User: The target is a class I SAM-dependent methyltransferase from Aeromonas.

Target sequence: MLEPWLEVAPRRLLDVGAGSGRDAAFLAGLNSGNNVVAVEPCHALSALGQHHTRTLAVTWVNDSMPALSHVIGPFDLILLSAVWMHLSLADRPLALARLGELLSPQGYLVLSLRFSVSEQV

Starting minibinder: MYSREEVLRDIEEIKRLVKELNLTNVTVIEFDPKDGSFREEDGRFYAINRNGEPVIVEPAGGAPPEEESADLRQLLRVVGISISDVRIRR

Predicted complex (target, then binder):
Amino acid sequence: MLEPWLEVAPRRLLDVGAGSGRDAAFLAGLNSGNNVVAVEPCHALSALGQHHTRTLAVTWVNDSMPALSHVIGPFDLILLSAVWMHLSLADRPLALARLGELLSPQGYLVLSLRFSVSEQV
Amino acid sequence: MYSREEVLRDIEEIKRLVKELNLTNVTVIEFDPKDGSFREEDGRFYAINRNGEPVIVEPAGGAPPEEESADLRQLLRVVGISISDVRIRR
């Protein structure tokens, strides 16, 4: 039983603020059955990401937090890589509520928070 | 650019909001694929992100403790971190 979670049905994954598609490409490559939805409001970044992921199971959606109104769930993993800090305080509870609605019952929300500490800390 | 204090404050705020919104099946996980670091304190799991920041990892609701540990290792593999890259012993 090498990869118990990977032995389950194909996963739906969401990458919010996918930028140039690096994380979305990584997620899609972990399992050939994975389907990644990549959300990016900037058309220029999205265009680069679509090209970068053109051979992978990645679907691009022009949308943004907090509403994510064009994203259809549920997802088994939602990744917010270095995007939480850009939300206003007023938008944060709205975004979390929406992400909770998009999350499957056994899903995970993964957030990346960056800080300006030296690399050797 | 975030300071360490601002990140820790935001982590506490996220946990507070998850409770206020009754999102009992939300787990906040971050991991640094380049570093592969992961720490366990006081029966909780936490990982170090790409920037050396700690994050508290809480499993989705409804999982038993043994399955929580297996689910965490699976999730780390999905985000690109193998178990062999994680140091959980001190």

Expert: Every structure and binding change here is a computational prediction, not a measurement.

User: What happens with D10->Q and D71->V in the binder? D10, in helix 1, forms a salt bridge with target R92, while D71, in helix 2, has no lasting contact.

Expert: The modelled interaction gets weaker, and the mutant cannot be placed reliably. Neutral glutamine cannot keep the salt bridge, which may explain it, though D71->V could contribute.

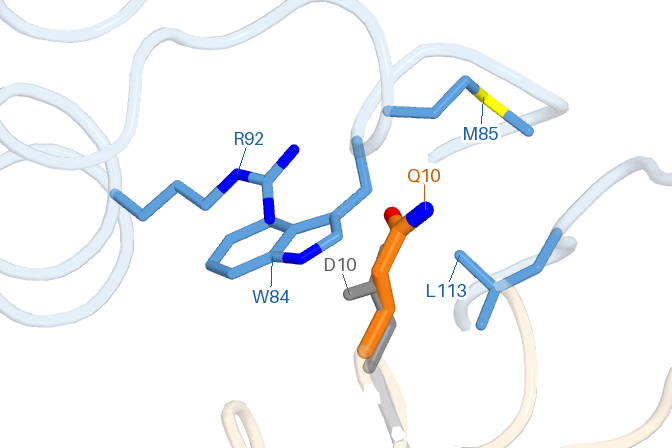
D10->Q near target W84, M85 and R92, with the old side chain gray, the new one orange and target residues blue. Only one of the repeated predictions is pictured each time, with dashes for its possible hydrogen bonds; some don't hold up in repeat predictions, and the text doesn't count them.

User: And L17->F with V78->A? Binder L17 rests against target R92, P93 and L96, and V78 grazes target F26.

Expert: This mutant is predicted to bind more weakly, with an uncertain pose. A rigid ring may fit poorly where leucine sat, or alanine may leave a gap.

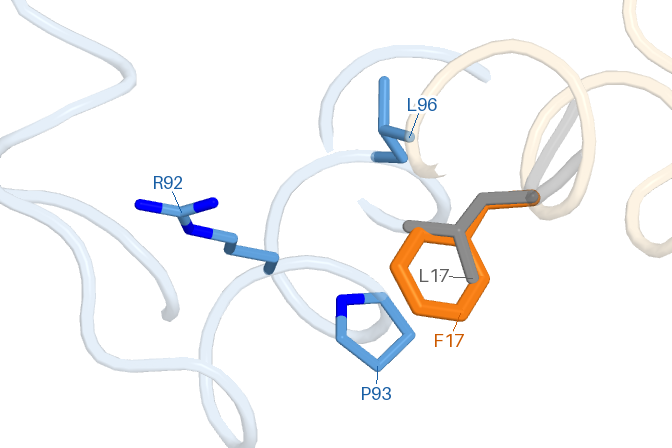
L17->F beside target R92, P93 and L96.

User: What about N49->L and G52->D, in binder strands 3 and 4? Neither original residue steadily touches the target.

Expert: Predicted binding is about the same, so the starting design remains the incumbent. The placement is unreliable, but neither position had a contact to lose.

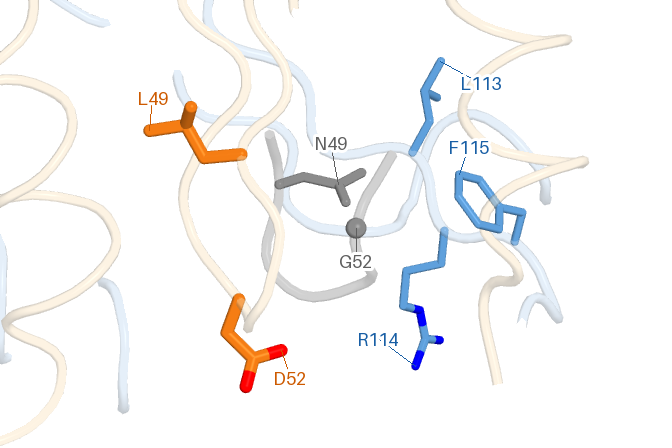
N49->L and G52->D, overlaid on the earlier pose, with target L113, R114 and F115.

User: How does E53->F do? Binder E53, in strand 4, also has no regular partner.

Expert: The modelled interaction hardly changes. With the pose in doubt, nothing suggests that the ring finds a surface to cover.

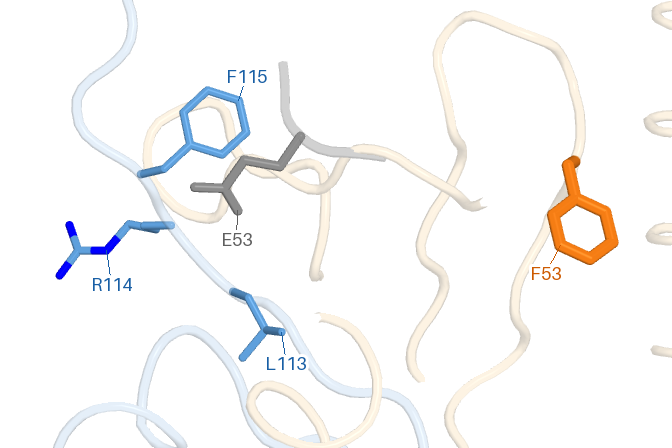
E53->F, overlaid on the earlier pose, with target L113, R114 and F115.

User: Take I14->E with E30->D. Binder I14, in helix 1, lies against target W84, while loop residue E30 makes no steady contact.

Expert: The modelled interaction weakens, and no dependable pose emerges. Putting a charge against a hydrophobic patch is the likelier cost, although the swaps are not separated.

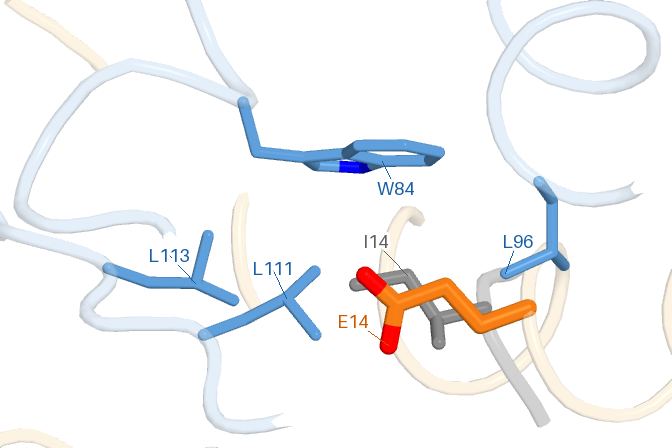
I14->E among target W84, L96, L111 and L113.

User: What of L23->S and L75->Y? The binder's loop residue L23 touches target L96, and L75, in helix 2, brushes target L77.

Expert: Weaker binding is predicted, without a trustworthy placement. Serine may give up hydrophobic contact, or tyrosine may crowd its neighbours.

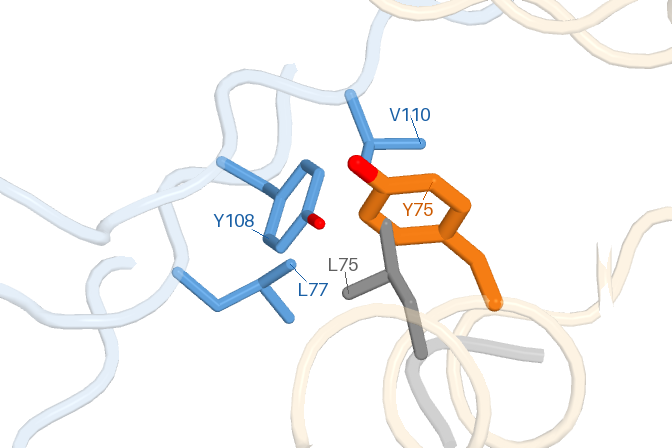
L75->Y, overlaid on the earlier pose, near target L77, Y108 and V110.

User: And V28->K with E30->I? Binder V28, in strand 1, only skims target L109 and L111, and E30 has no stable partner.

Expert: Predicted binding stays roughly level, and the pose is uncertain. Perhaps neither side chain contributes much in the starting design.

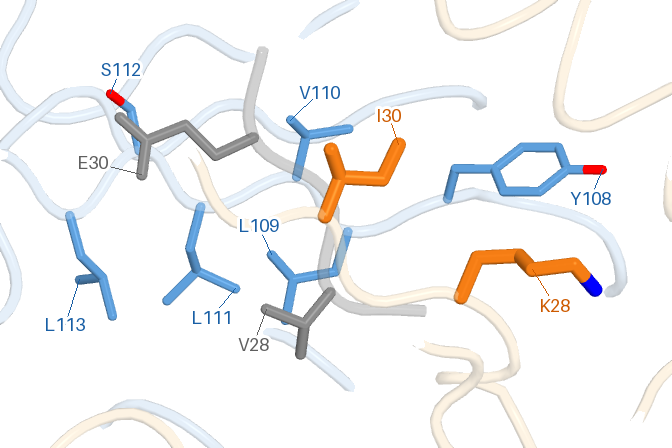
V28->K and E30->I along target Y108 to L113.

User: What about N25->K and F31->E, in the loops flanking binder strand 1? N25 lightly touches target L103, S104, P105 and G107, while F31 has no lasting contact.

Expert: The modelled interaction gets much stronger, and this mutant becomes the incumbent. The pose shifts. Binder K25 lies against target Y108 and pairs its backbone with L109. Binder E31 forms a salt bridge with target R114, a hydrogen bond to S112 and a backbone bond to L113.

Between them, binder T27 and I29 gain backbone bonds to target L111 and L113, and V28 meets L113. Longer strand pairing, reinforced by opposite charges, probably explains the gain, but neither swap can take sole credit.

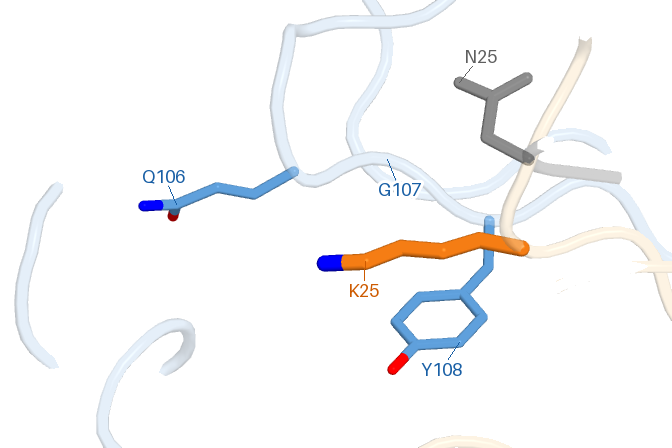
N25->K near target Q106, G107 and Y108, with the old binder overlaid on the new pose.

User: On that incumbent, what does T24->R do? Binder T24 is a loop residue with no steady target contact.

Expert: It is predicted to bind far more tightly and is carried forward. R24 finds no steady partner either, but the pose shifts. Binder Y2 gains contact with target L113 and a backbone hydrogen bond to R114, while losing one to S116. Binder V7 moves from target F115 to R114, and binder R4 leaves F115. The effect seems indirect, and the contacts don't show how arginine causes it.

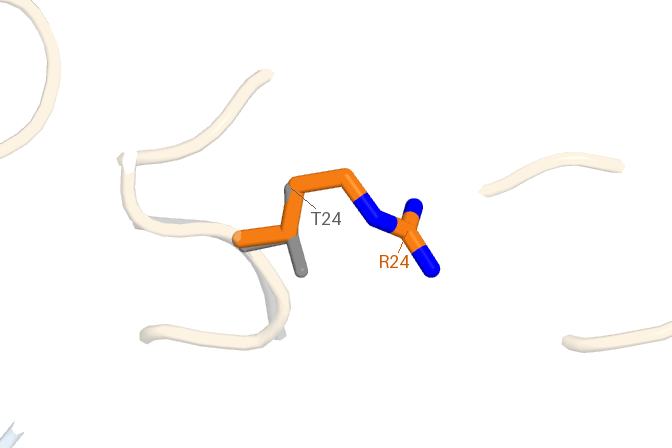
T24->R, with no target residue close enough to draw.

User: And I14->M with I29->E? Binder I14 now touches target W84 and L113. Binder I29 contacts target V110 and S112 and pairs its backbone with L111 and L113.

Expert: The modelled interaction becomes much weaker, with no reliable pose. Glutamate favors strands less than isoleucine does and would put a charge near V110. Methionine may also fit less well.

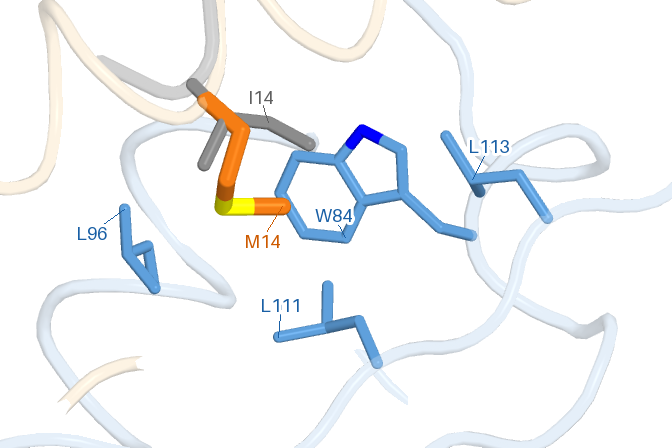
I14->M among target W84, L96, L111 and L113.

User: What about V28->M with V78->I? Binder V28 sits against target L113, and V78 against target L6 and L30.

Expert: Predicted binding is far weaker. Binder I78 keeps the same partners, while M28 loses L113 and only grazes L111. A new hydrogen bond from binder E68 to target Y108 does not compensate. Valine may suit the newly paired strand better, though I78 could share the blame.

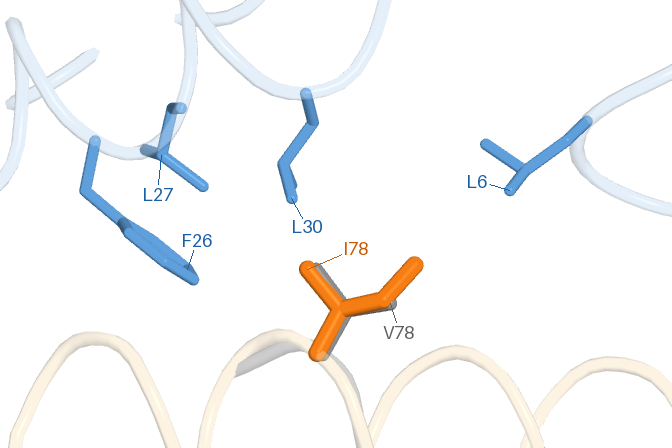
V78->I near target L6, F26, L27 and L30.

User: How about R4->Y and V26->T? Binder R4, in helix 1, brushes target R114, and V26, in strand 1, lies against target L109.

Expert: The mutant is expected to bind much more weakly. Binder T26 still touches L109, and Y4 meets target F115. Binder Y2 and V7 trade contacts with R114 for S116 and F115, and binder E31 loses a hydrogen bond to S116. That rearrangement may be costly, as may threonine's polar group beside a leucine.

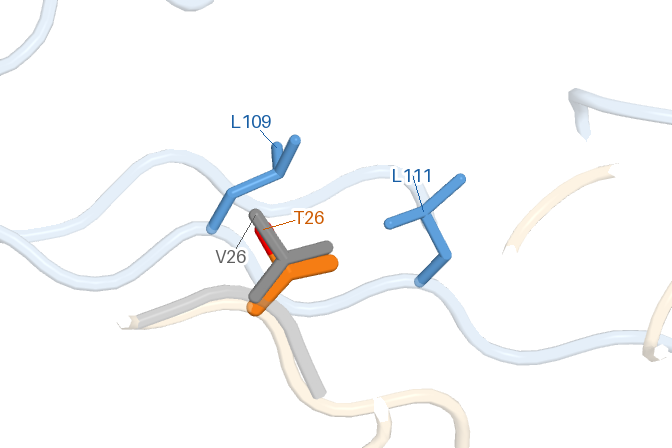
V26->T beside target L109 and L111.

User: Consider L21->I with E31->K. Binder L21 touches target L96 and A97, while E31 has a salt bridge with target R114 and a hydrogen bond to S116.

Expert: The modelled interaction weakens sharply, and the placement is unreliable. Lysine would turn attraction to R114 into repulsion, a plausible cause, although isoleucine may also unsettle helix 1.

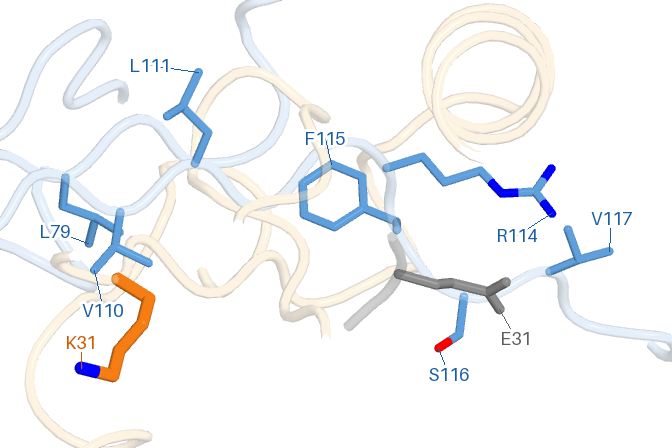
E31->K, overlaid on the earlier pose, near target R114, F115 and S116.

User: And L17->Q with R89->Q? Binder L17 covers target R92, P93 and L96, and loop residue R89 skims target S20 and R22.

Expert: Binding is predicted to weaken. Q17 keeps only P93, and Q89 has no steady contact. Binder E13 loses its salt bridge to target R92, and binder D32 loses a backbone hydrogen bond to S116. Taken with the phenylalanine mutant, this hints that leucine's shape and hydrophobicity both matter, though neither swap stands alone.

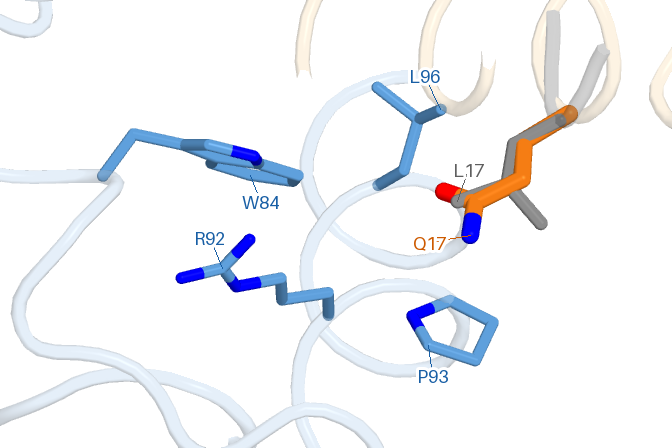
L17->Q near target W84, R92, P93 and L96.

User: What does N49->Y do? Binder N49 now grazes target S116.

Expert: The modelled interaction gets far weaker. Y49 has no steady contact, and the pose shifts: binder Y2 and V7 lose contacts with target L113 and R114, while Y2 returns to S116, and R4 and V7 to F115. This reverses the changes seen with T24->R. Leucine here was tolerated in the earlier paired mutant, so the cost may be specific to tyrosine or to this incumbent.

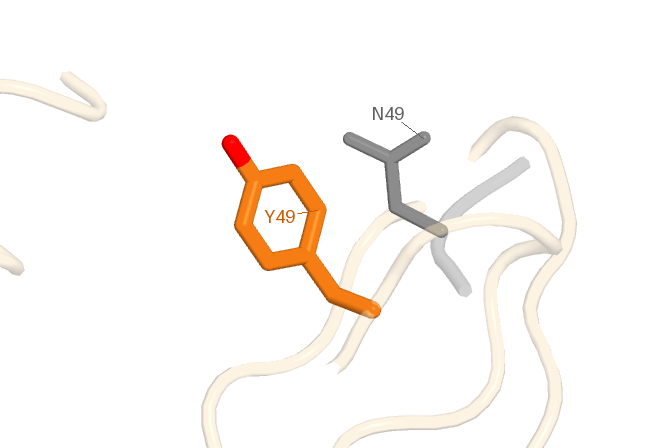
N49->Y, with the old binder overlaid on the new pose and no target residue close enough to draw.

User: What about D10->Y with V26->Y? Binder D10 has its salt bridge to target R92, and V26 contacts target L109.

Expert: Much weaker binding is predicted, and the pose is doubtful. Like glutamine, tyrosine removes the charge at position 10, and a ring at 26 may crowd the paired strands.

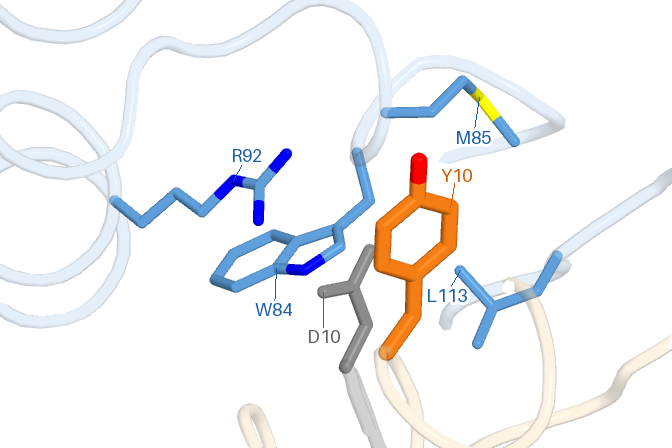
D10->Y near target W84, M85, R92 and L113.

User: And P33->V? Binder P33 sits in a loop without steady target contact.

Expert: The modelled interaction is much weaker, with no dependable placement. Contacts don't explain this, but proline may hold the loop so that binder E31 and D32 can reach the target.

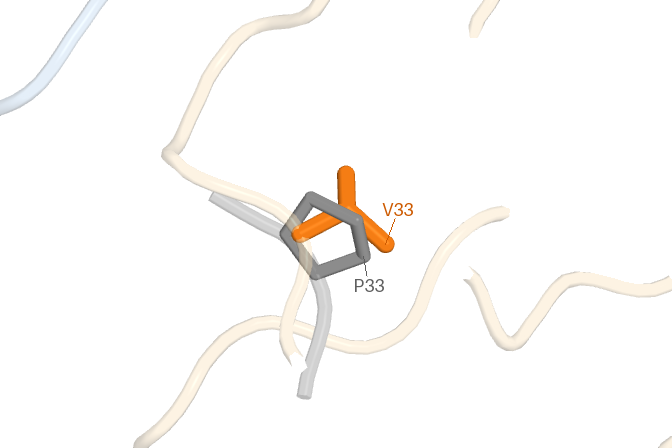
P33->V, with no target residue close enough to draw.

User: What of T27->I and R39->Y? Binder T27 pairs its backbone with target L109 and L111, while R39, in strand 2, has no regular partner.

Expert: This mutant is predicted to bind more tightly and becomes the incumbent. I27 keeps the backbone bonds and adds contact with target Y108, although binder K25 loses a hydrogen bond to Q106. Y39 makes no steady contact. Isoleucine suits both a strand and an aromatic neighbour, making it the likelier contributor, but the swaps are not separated.

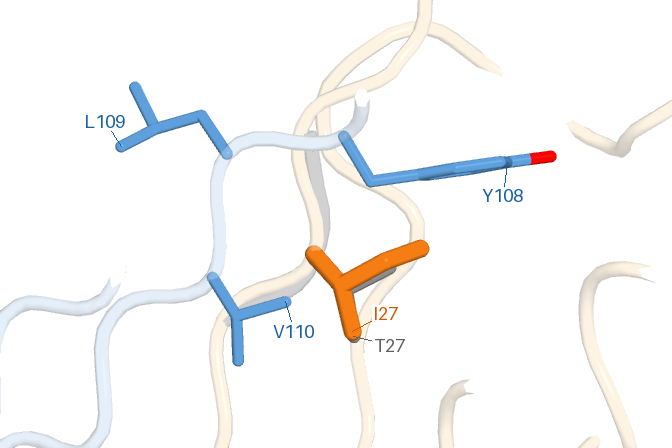
T27->I beside target Y108, L109 and V110.

User: How does G43->V fare? Binder G43 is in a loop, with no lasting target contact.

Expert: Predicted binding weakens greatly. V43 gains no steady partner, and binder Y2, R4 and V7 shift toward target F115 and S116, as with N49->Y. The loop may need a backbone shape that glycine adopts easily, but that is only an inference.

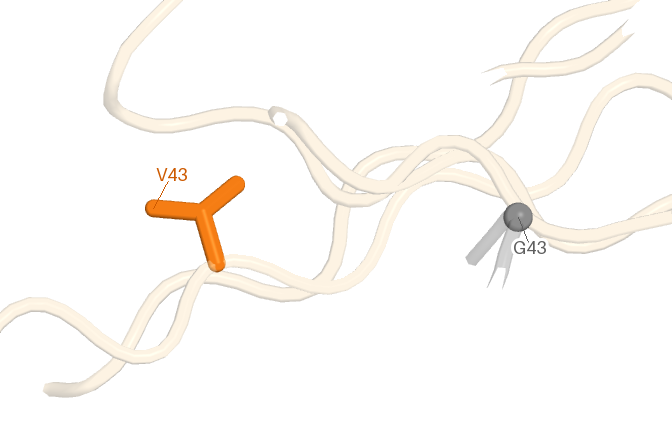
G43->V, with the old binder overlaid on the new pose and no target residue close enough to draw.

User: Which design is best overall, and what does this target want?

Expert: The best carries T24->R, N25->K, T27->I, F31->E and R39->Y. It has a confidently modelled interface and is predicted to bind far more tightly than the start.

Final sequence: MYSREEVLRDIEEIKRLVKELNLRKVIVIEEDPKDGSFYEEDGRFYAINRNGEPVIVEPAGGAPPEEESADLRQLLRVVGISISDVRIRR

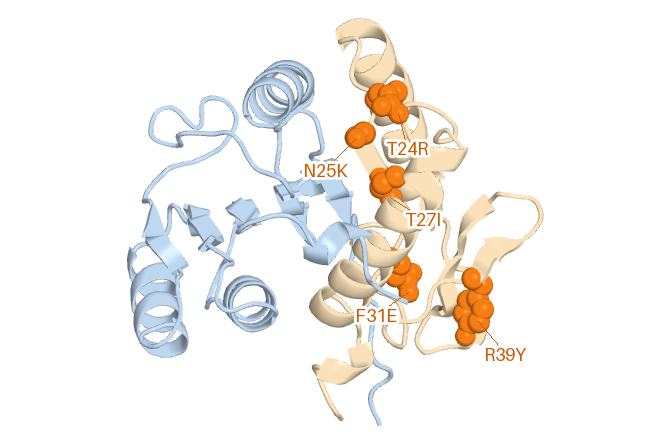
The final complex, with the target pale blue, the binder pale orange and the changed side chains as orange spheres.

The predictions favor a binder strand paired with target L109 to L113, with branched hydrophobic residues at binder positions 26 to 29. K25 lies against target Y108 at one end, and acidic E30, E31 and D32 engage target R114 to S116 at the other.

In binder helix 1, they favor acids at 10 and 13 facing target R92, and aliphatic residues at 14, 17 and 21 against target W84, P93, L96 and A97. Binder Y2 and V7 do best toward target L113 and R114. Helix 2 adds hydrophobic contact through L75, V78 and V79 with target L30, L77 and V110.

The predictions disfavor a positive charge at binder 31, polar or bulky replacements on the hydrophobic faces, and loss of the acid at 10, though that evidence comes from paired swaps. Single swaps favor keeping R24, P33 and G43 and avoiding tyrosine at 49, even though these positions make little or no contact with the target.